Designing a nanobody against a bacterial DUF5615 domain-containing protein

Target sequence: MKFLVDENVRKEVIEFLESSGYEVLLVPPGAEDEEIAQIAKETKSIILTHDQHFANILAYPPQEFSGIIRIKIHPPKAEDITAALHNLLNKLSYEEINKRLIVLEKDGFRIR

Starting nanobody, numbered sequentially along the chain: EVQLVESGGGLVQAGGSLRLSCVASGITLINRQMAWYRQPPGNERDWVATIKNEDIAYADSVKGRFTVSRDNAKNTLYLQMNSLEPEDTATYYCWDGRDDIWGQGTLVTVSS

Predicted complex (target, then binder):
Amino acid sequence: MKFLVDENVRKEVIEFLESSGYEVLLVPPGAEDEEIAQIAKETKSIILTHDQHFANILAYPPQEFSGIIRIKIHPPKAEDITAALHNLLNKLSYEEINKRLIVLEKDGFRIR
Amino acid sequence: EVQLVESGGGLVQAGGSLRLSCVASGITLINRQMAWYRQPPGNERDWVATIKNEDIAYADSVKGRFTVSRDNAKNTLYLQMNSLEPEDTATYYCWDGRDDIWGQGTLVTVSS
């Protein structure tokens, strides 16, 4: 399972994913949303982002992606995001994440 | 200390080819995310390609013409540029995603 992580995701969250055995790709600095989408499709990576633009299913239909996890946790404390991610990844397989939009919240997640 | 040194730039006529090299020291390229960027004269730096192990993605403007590869024994990243166009004129940089290190760049000039 691979994650494409934008520059707004905290380093501690990236370290959690790596220490859990997942591959992490960083969004190249200065990349446009369309370039991020293209990298995710070509590398078959799950997009992990705070950006609500990727939750727009008309612009980014989830069926075209290997998964989109939009972080909706306020304030965006690394320990809260890590705990929510840990819970999500324990409950969902790759097959259940693939082609889905998932909204990550402090106390759980919603599959859209 | 991580250092990246690009070479192989020069003057080439449209339709021509060049191969750029980026020699890394202080790291190994295995399991390391690397990228190529370019900065056209007077413009912002643009993403060209990214590579981590077997995961490769290209910007649309270069797809099919440019190929990124690496030689782990020589600790060198390559950018093979074919069917060059005047719009490819830029200083080309390699980037190390882990430590956010940039090379000094190598100038490619494509004449019409």

All the structures and outcomes here come from computational prediction, and none has been measured in the lab.

1. K52A+D55F+A57L+G97F ranks far lower than the starting design, which remains the working design. Originally, binder K52 hydrogen-bonds to the backbone of target V24, D55 forms a salt bridge with target K2, and A57 rests against target I39 and E42. All three sit in CDR2, while G97 in CDR3 grazes target L26. The candidate has no reliable predicted pose, and no single edit can be blamed.

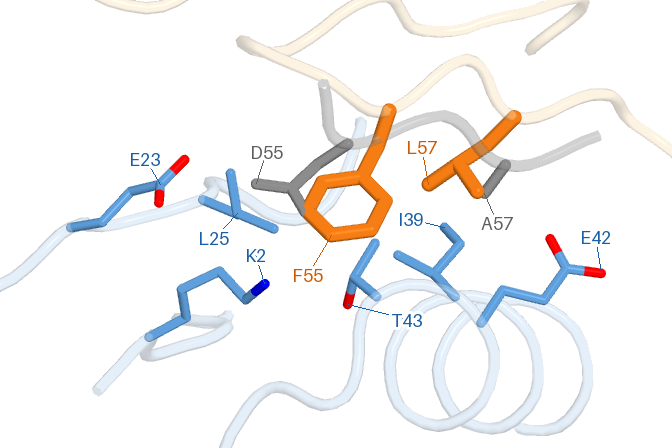
D55F and A57L near target K2, L25, I39 and E42, with old side chains in gray, new ones in orange and target residues in blue. The close-ups each come from a single predicted structure, whose polar contacts are dashed; some don't hold up in repeat predictions, and the text doesn't count them.

2. N53L comes out far ahead in the prediction and becomes the working design. The CDR2 asparagine only brushes target E23, and the leucine makes no lasting contact. Instead, the pose shifts. Framework Y37 trades its hydrogen bond to the target's P29 backbone for one to E35, and framework W47 leaves target P28 and picks up Q38. The gain may come from this new seating against the target's helix.

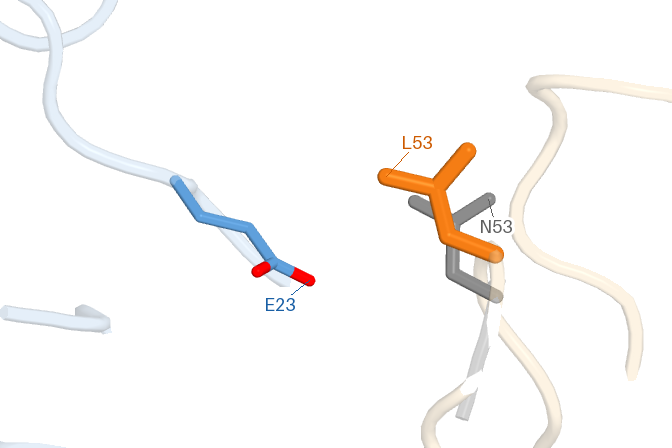
N53L beside target E23.

3. K52F has a strongly negative predicted effect and is dropped. The binder's lysine lies against target E23 and L25 and hydrogen-bonds to the V24 backbone. Phenylalanine keeps only L25, while binder L53 moves against E23. With leucine next door, removing the lysine plausibly leaves this edge of the target's strand short of a polar partner.

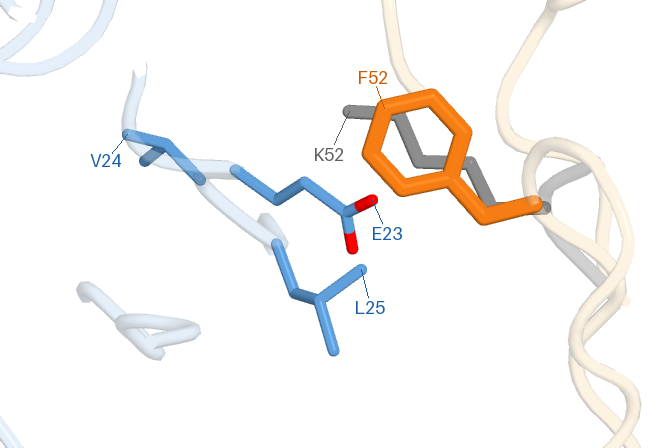
K52F with target E23, V24 and L25.

4. D55I ranks higher and joins the working design. The aspartate pairs with target K2 but also puts a negative charge close to target E23. Isoleucine packs against K2, E23 and L25, and binder K52 gains a salt bridge to E23. Long charged side chains have nonpolar stems, so a hydrophobic residue can sit well among them. That packing and the relief of repulsion seem to outweigh the lost charge pair.

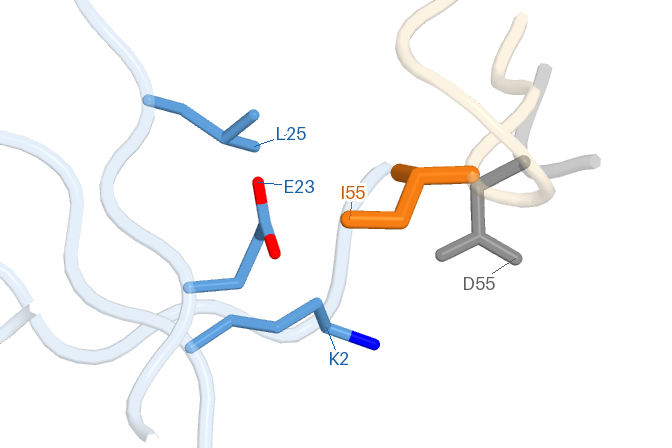
D55I among target K2, E23 and L25.

5. With G97V, the candidate falls far behind in the prediction. Valine turns a glancing CDR3 contact with target L26 into real packing, and binder D60 and W95 gain contacts too. However, binder R45 loses target P28, W47 loses E42 and A57 loses T43. A branched side chain here may nudge the rest of the nanobody out of position. Glycine stays.

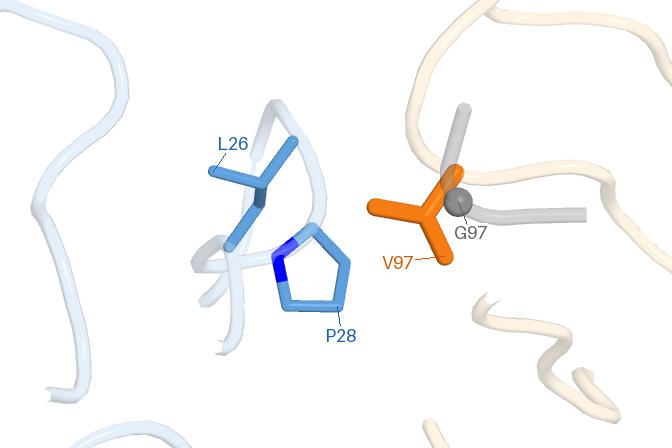
G97V near target L26 and P28.

6. L53P leaves the ranking about level, so the working design keeps leucine. Leucine at most skims target E23, and proline has no steady partner, although binder K52 loses its packing against target L25. That such a different residue does equally well suggests the leucine side chain contributes little directly.

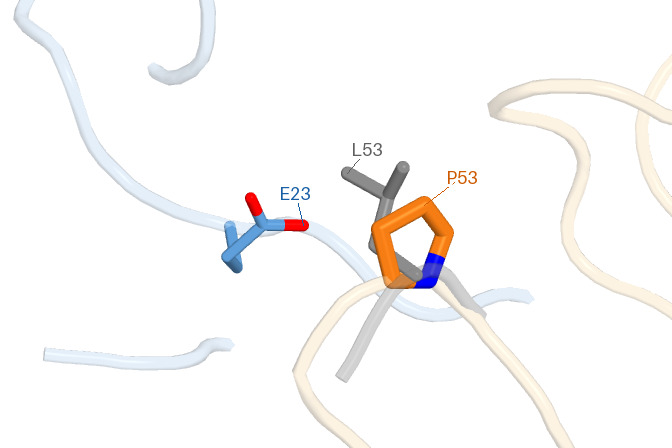
L53P beside target E23.

7. A57V ranks far lower and is discarded. The binder's alanine fits against E42 and T43 on the target's helix, whereas valine meets I39. Binder Y37 gives up target E35 and returns to the P29 backbone, as in the starting design. Two extra methyl groups appear to be enough to undo the newer seating.

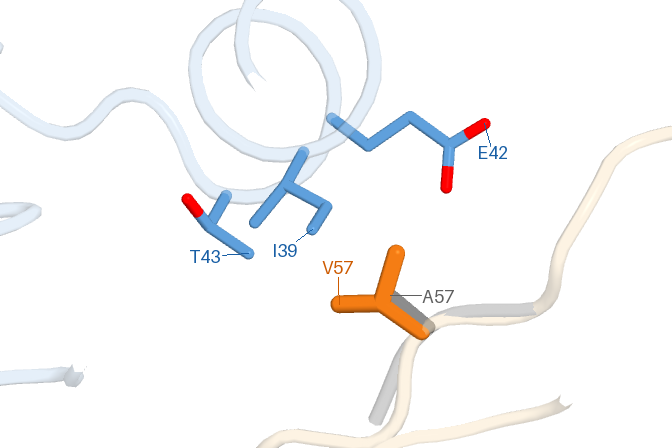
A57V near target I39, E42 and T43, with the old binder laid onto the new pose.

8. For L53D+I55V+Y58F+W95F, the predicted effect is strongly negative, and the working design stands. The edits shrink binder I55, which covers target K2, E23 and L25, and W95, which covers L26, V27 and P28. They also place an acid near target E23 and remove the hydroxyl from Y58, at the fringe of target E42. No dependable pose emerges, so these possible costs cannot be separated.

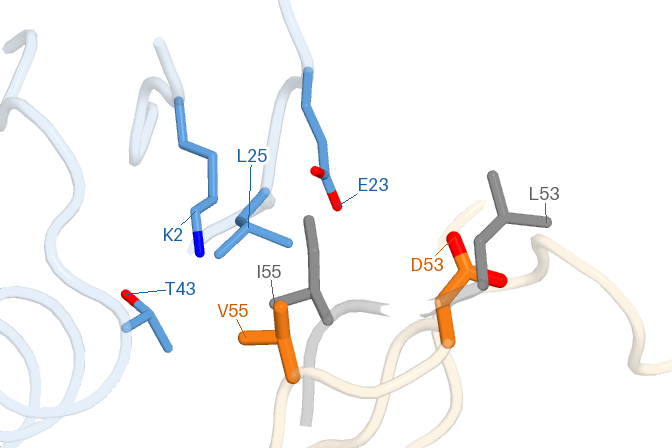
I55V and L53D near target K2, E23, L25 and T43.

9. I55F comes out far behind and is set aside. Isoleucine nestles among target K2, E23 and L25, but with phenylalanine the prediction cannot place the nanobody with confidence. Both residues are hydrophobic, so shape is the likely problem: a rigid ring may not fit where a compact branched chain does.

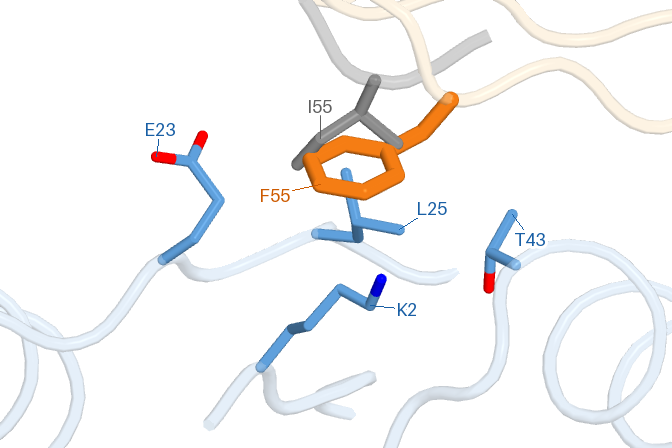
I55F with target K2, E23, L25 and T43.

10. I55A also ranks far lower, and isoleucine stays. Alanine reaches target L25 and T43 but loses K2 and E23. Binder Y37 again slips from target E35 back to the P29 backbone. Position 55 seems to need enough bulk to fill its site and hold the pose.

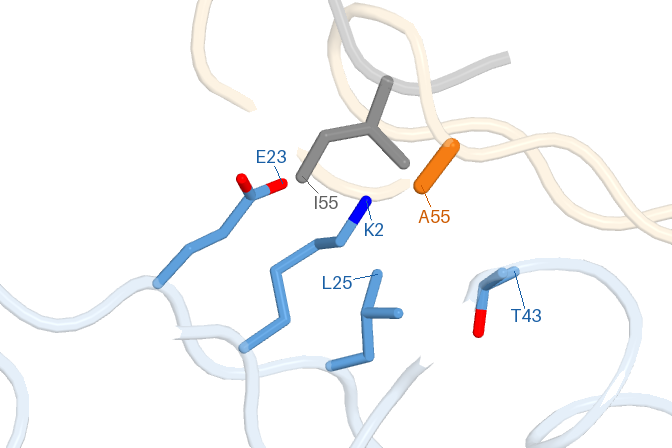
I55A with target K2, E23, L25 and T43.

11. K52F+L53N+G97A+D100N comes out ahead in the prediction and becomes the working design. Binder F52 keeps target L25 but gives up the lysine's salt bridge to E23 and hydrogen bond to V24. The restored N53 now hydrogen-bonds to E23. In CDR3, A97 packs against target L26, and N100 rests on P29 as the aspartate did. K52F alone fared badly, so N53 may be taking over as the polar partner for E23, though no edit can be credited individually.

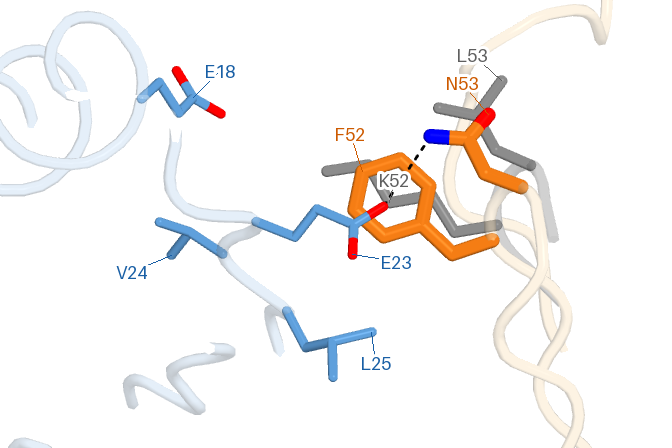
K52F and L53N near target E23, V24 and L25.

12. The predicted effect of W95A is strongly negative, and tryptophan is kept. Its broad ring in CDR3 spans target L26, V27 and P28, where a strand runs into a loop. Alanine cannot cover that nonpolar surface, and the candidate has no trustworthy pose. This single edit points to W95 as an anchor.

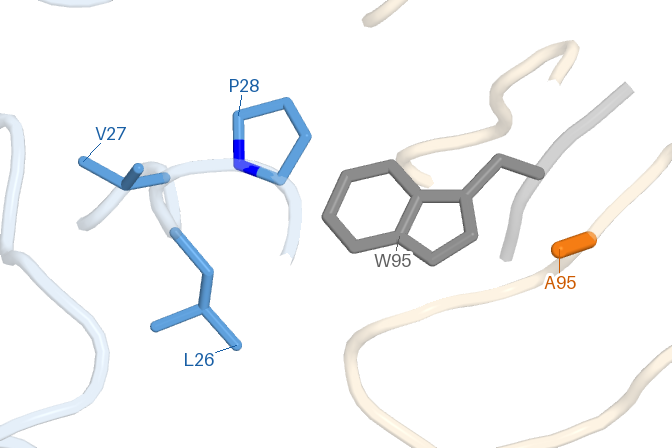
W95A against target L26, V27 and P28.

13. T50Y+F52M+N53L+A57S ranks far lower and is not carried forward. Binder T50 hardly reaches target L25, while tyrosine hydrogen-bonds to the L26 backbone and packs against I39. Around it, though, the interface loosens. M52 only grazes the target, L53 lacks the hydrogen bond to E23, and S57 loses alanine's snug fit against E42 and T43. Binder Y37, W47 and I55 each lose some packing too. The new tyrosine contacts apparently do not compensate, but the edits' separate effects are unknown.

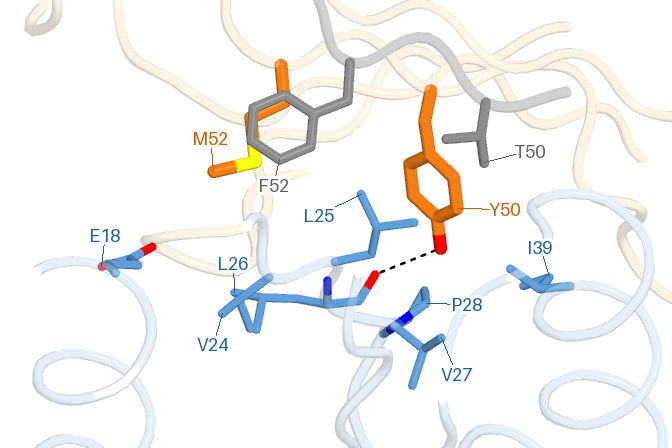
F52M and T50Y near target V24, L25, L26 and I39.

14. N100R puts the candidate far behind in the prediction, so asparagine stays. The CDR3 asparagine lies against target P29. Arginine leaves it and only brushes target E7, with no salt bridge, while binder A57 loses target T43. The long side chain seems to trade a close fit for a charge pairing that never forms.

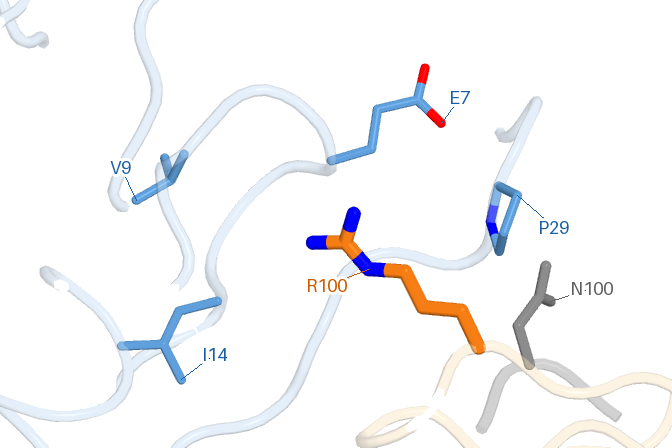
N100R near target E7 and P29.

15. A59M makes essentially no difference to the ranking, and the working design is unchanged. Alanine and methionine both make only marginal contact with target Q38. This CDR2 position probably lies at the rim of the interface, where a longer side chain finds nothing more to hold.

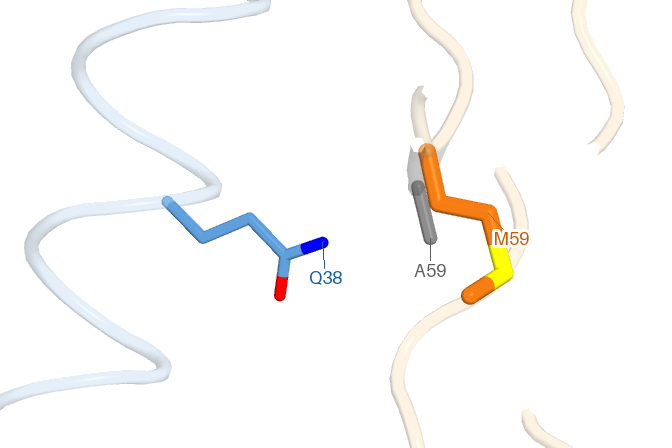
A59M beside target Q38.

16. I55A, now in the updated working design, ranks lower and is dropped. Here the binder's isoleucine packs against target K2, L25 and T43, linking the strands to the helix, while alanine holds no steady contact. Losing in two different backgrounds strengthens the case that this site needs filling.

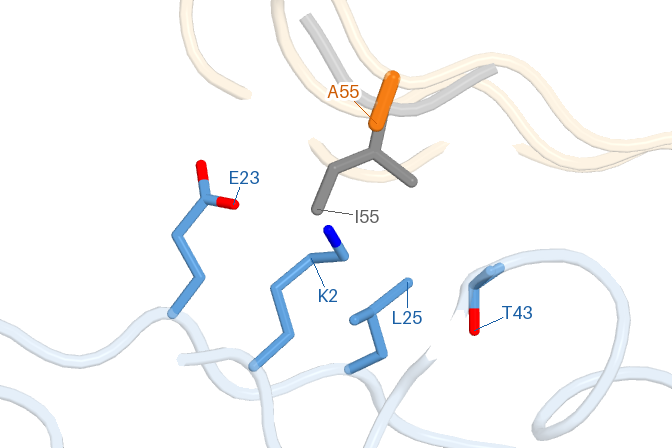
I55A among target K2, L25 and T43.

17. F52M has a roughly neutral predicted effect, and phenylalanine is retained. Both side chains pack against target L25. With binder N53 in place, position 52 appears to need hydrophobic contact without requiring an aromatic ring. The result also suggests that F52M alone does not explain the drop in candidate 13.

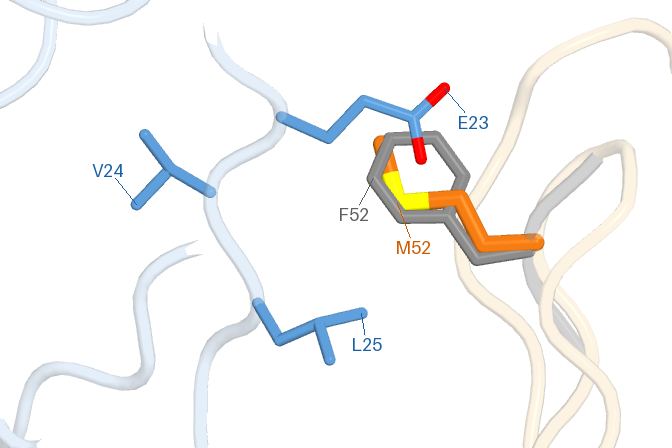
F52M with target E23, V24 and L25.

18. F52W+N53D+Y58L+A59G comes out behind, leaving the working design as it is. Tryptophan extends binder position 52 across target E23, V24 and L25, but D53 loses the hydrogen bond to E23 and brings a like charge into its neighborhood. L58 and G59 remain peripheral to target E42 and Q38, and binder I55 loses T43. The acid is a plausible culprit, though it is not tested alone.

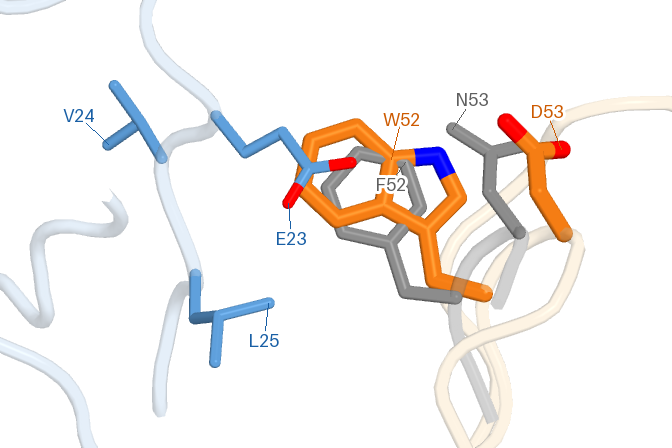
F52W and N53D near target E23, V24 and L25.

The best design overall is candidate 11, which ranks far higher than the start and has a confidently predicted interface. Its net edits are K52F+D55I+G97A+D100N, since position 53 ends up back at asparagine.

Final sequence: EVQLVESGGGLVQAGGSLRLSCVASGITLINRQMAWYRQPPGNERDWVATIFNEIIAYADSVKGRFTVSRDNAKNTLYLQMNSLEPEDTATYYCWDARDNIWGQGTLVTVSS

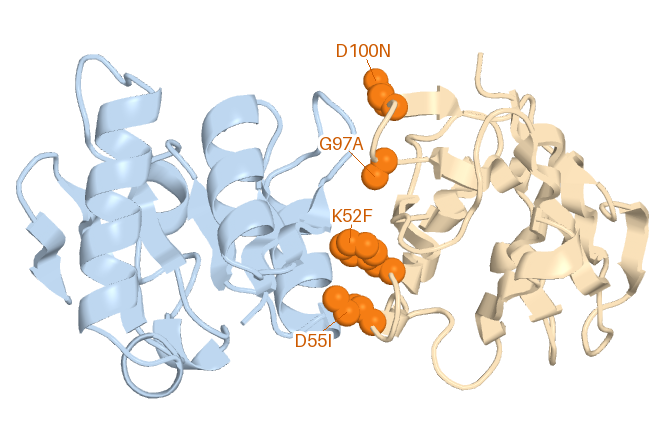
The whole final complex, with the target in pale blue, the binder in pale orange and the side chains that differ from the start as orange spheres.

On this target, the predictions favor close nonpolar cover of the stretch from L25 to P29. Binder W95 is the clearest anchor, with A97 against target L26 and N100 against P29. Binder Q33, never edited, adds a hydrogen bond to the L26 backbone. At binder position 55, the favored residue is isoleucine, a mid-sized hydrophobic side chain that fits among target K2, L25 and T43. Target E23 appears to want a polar partner, either binder K52 or N53, and with N53 present, phenylalanine or methionine at 52 can cover L25.

Along the target's helix, the favored pose has a small alanine at binder position 57 against E42 and T43. The framework supplies the rest: Y37 hydrogen-bonds to target E35, W47 lies along the helix, and K63 pairs with E42.

The predictions argue against shrinking W95, putting alanine or phenylalanine at 55, valine at 57 or 97, or arginine at 100, and probably against acids near target E23. Extra bulk at 59 gains nothing. A new local contact is worth little if it unseats the rest of the nanobody.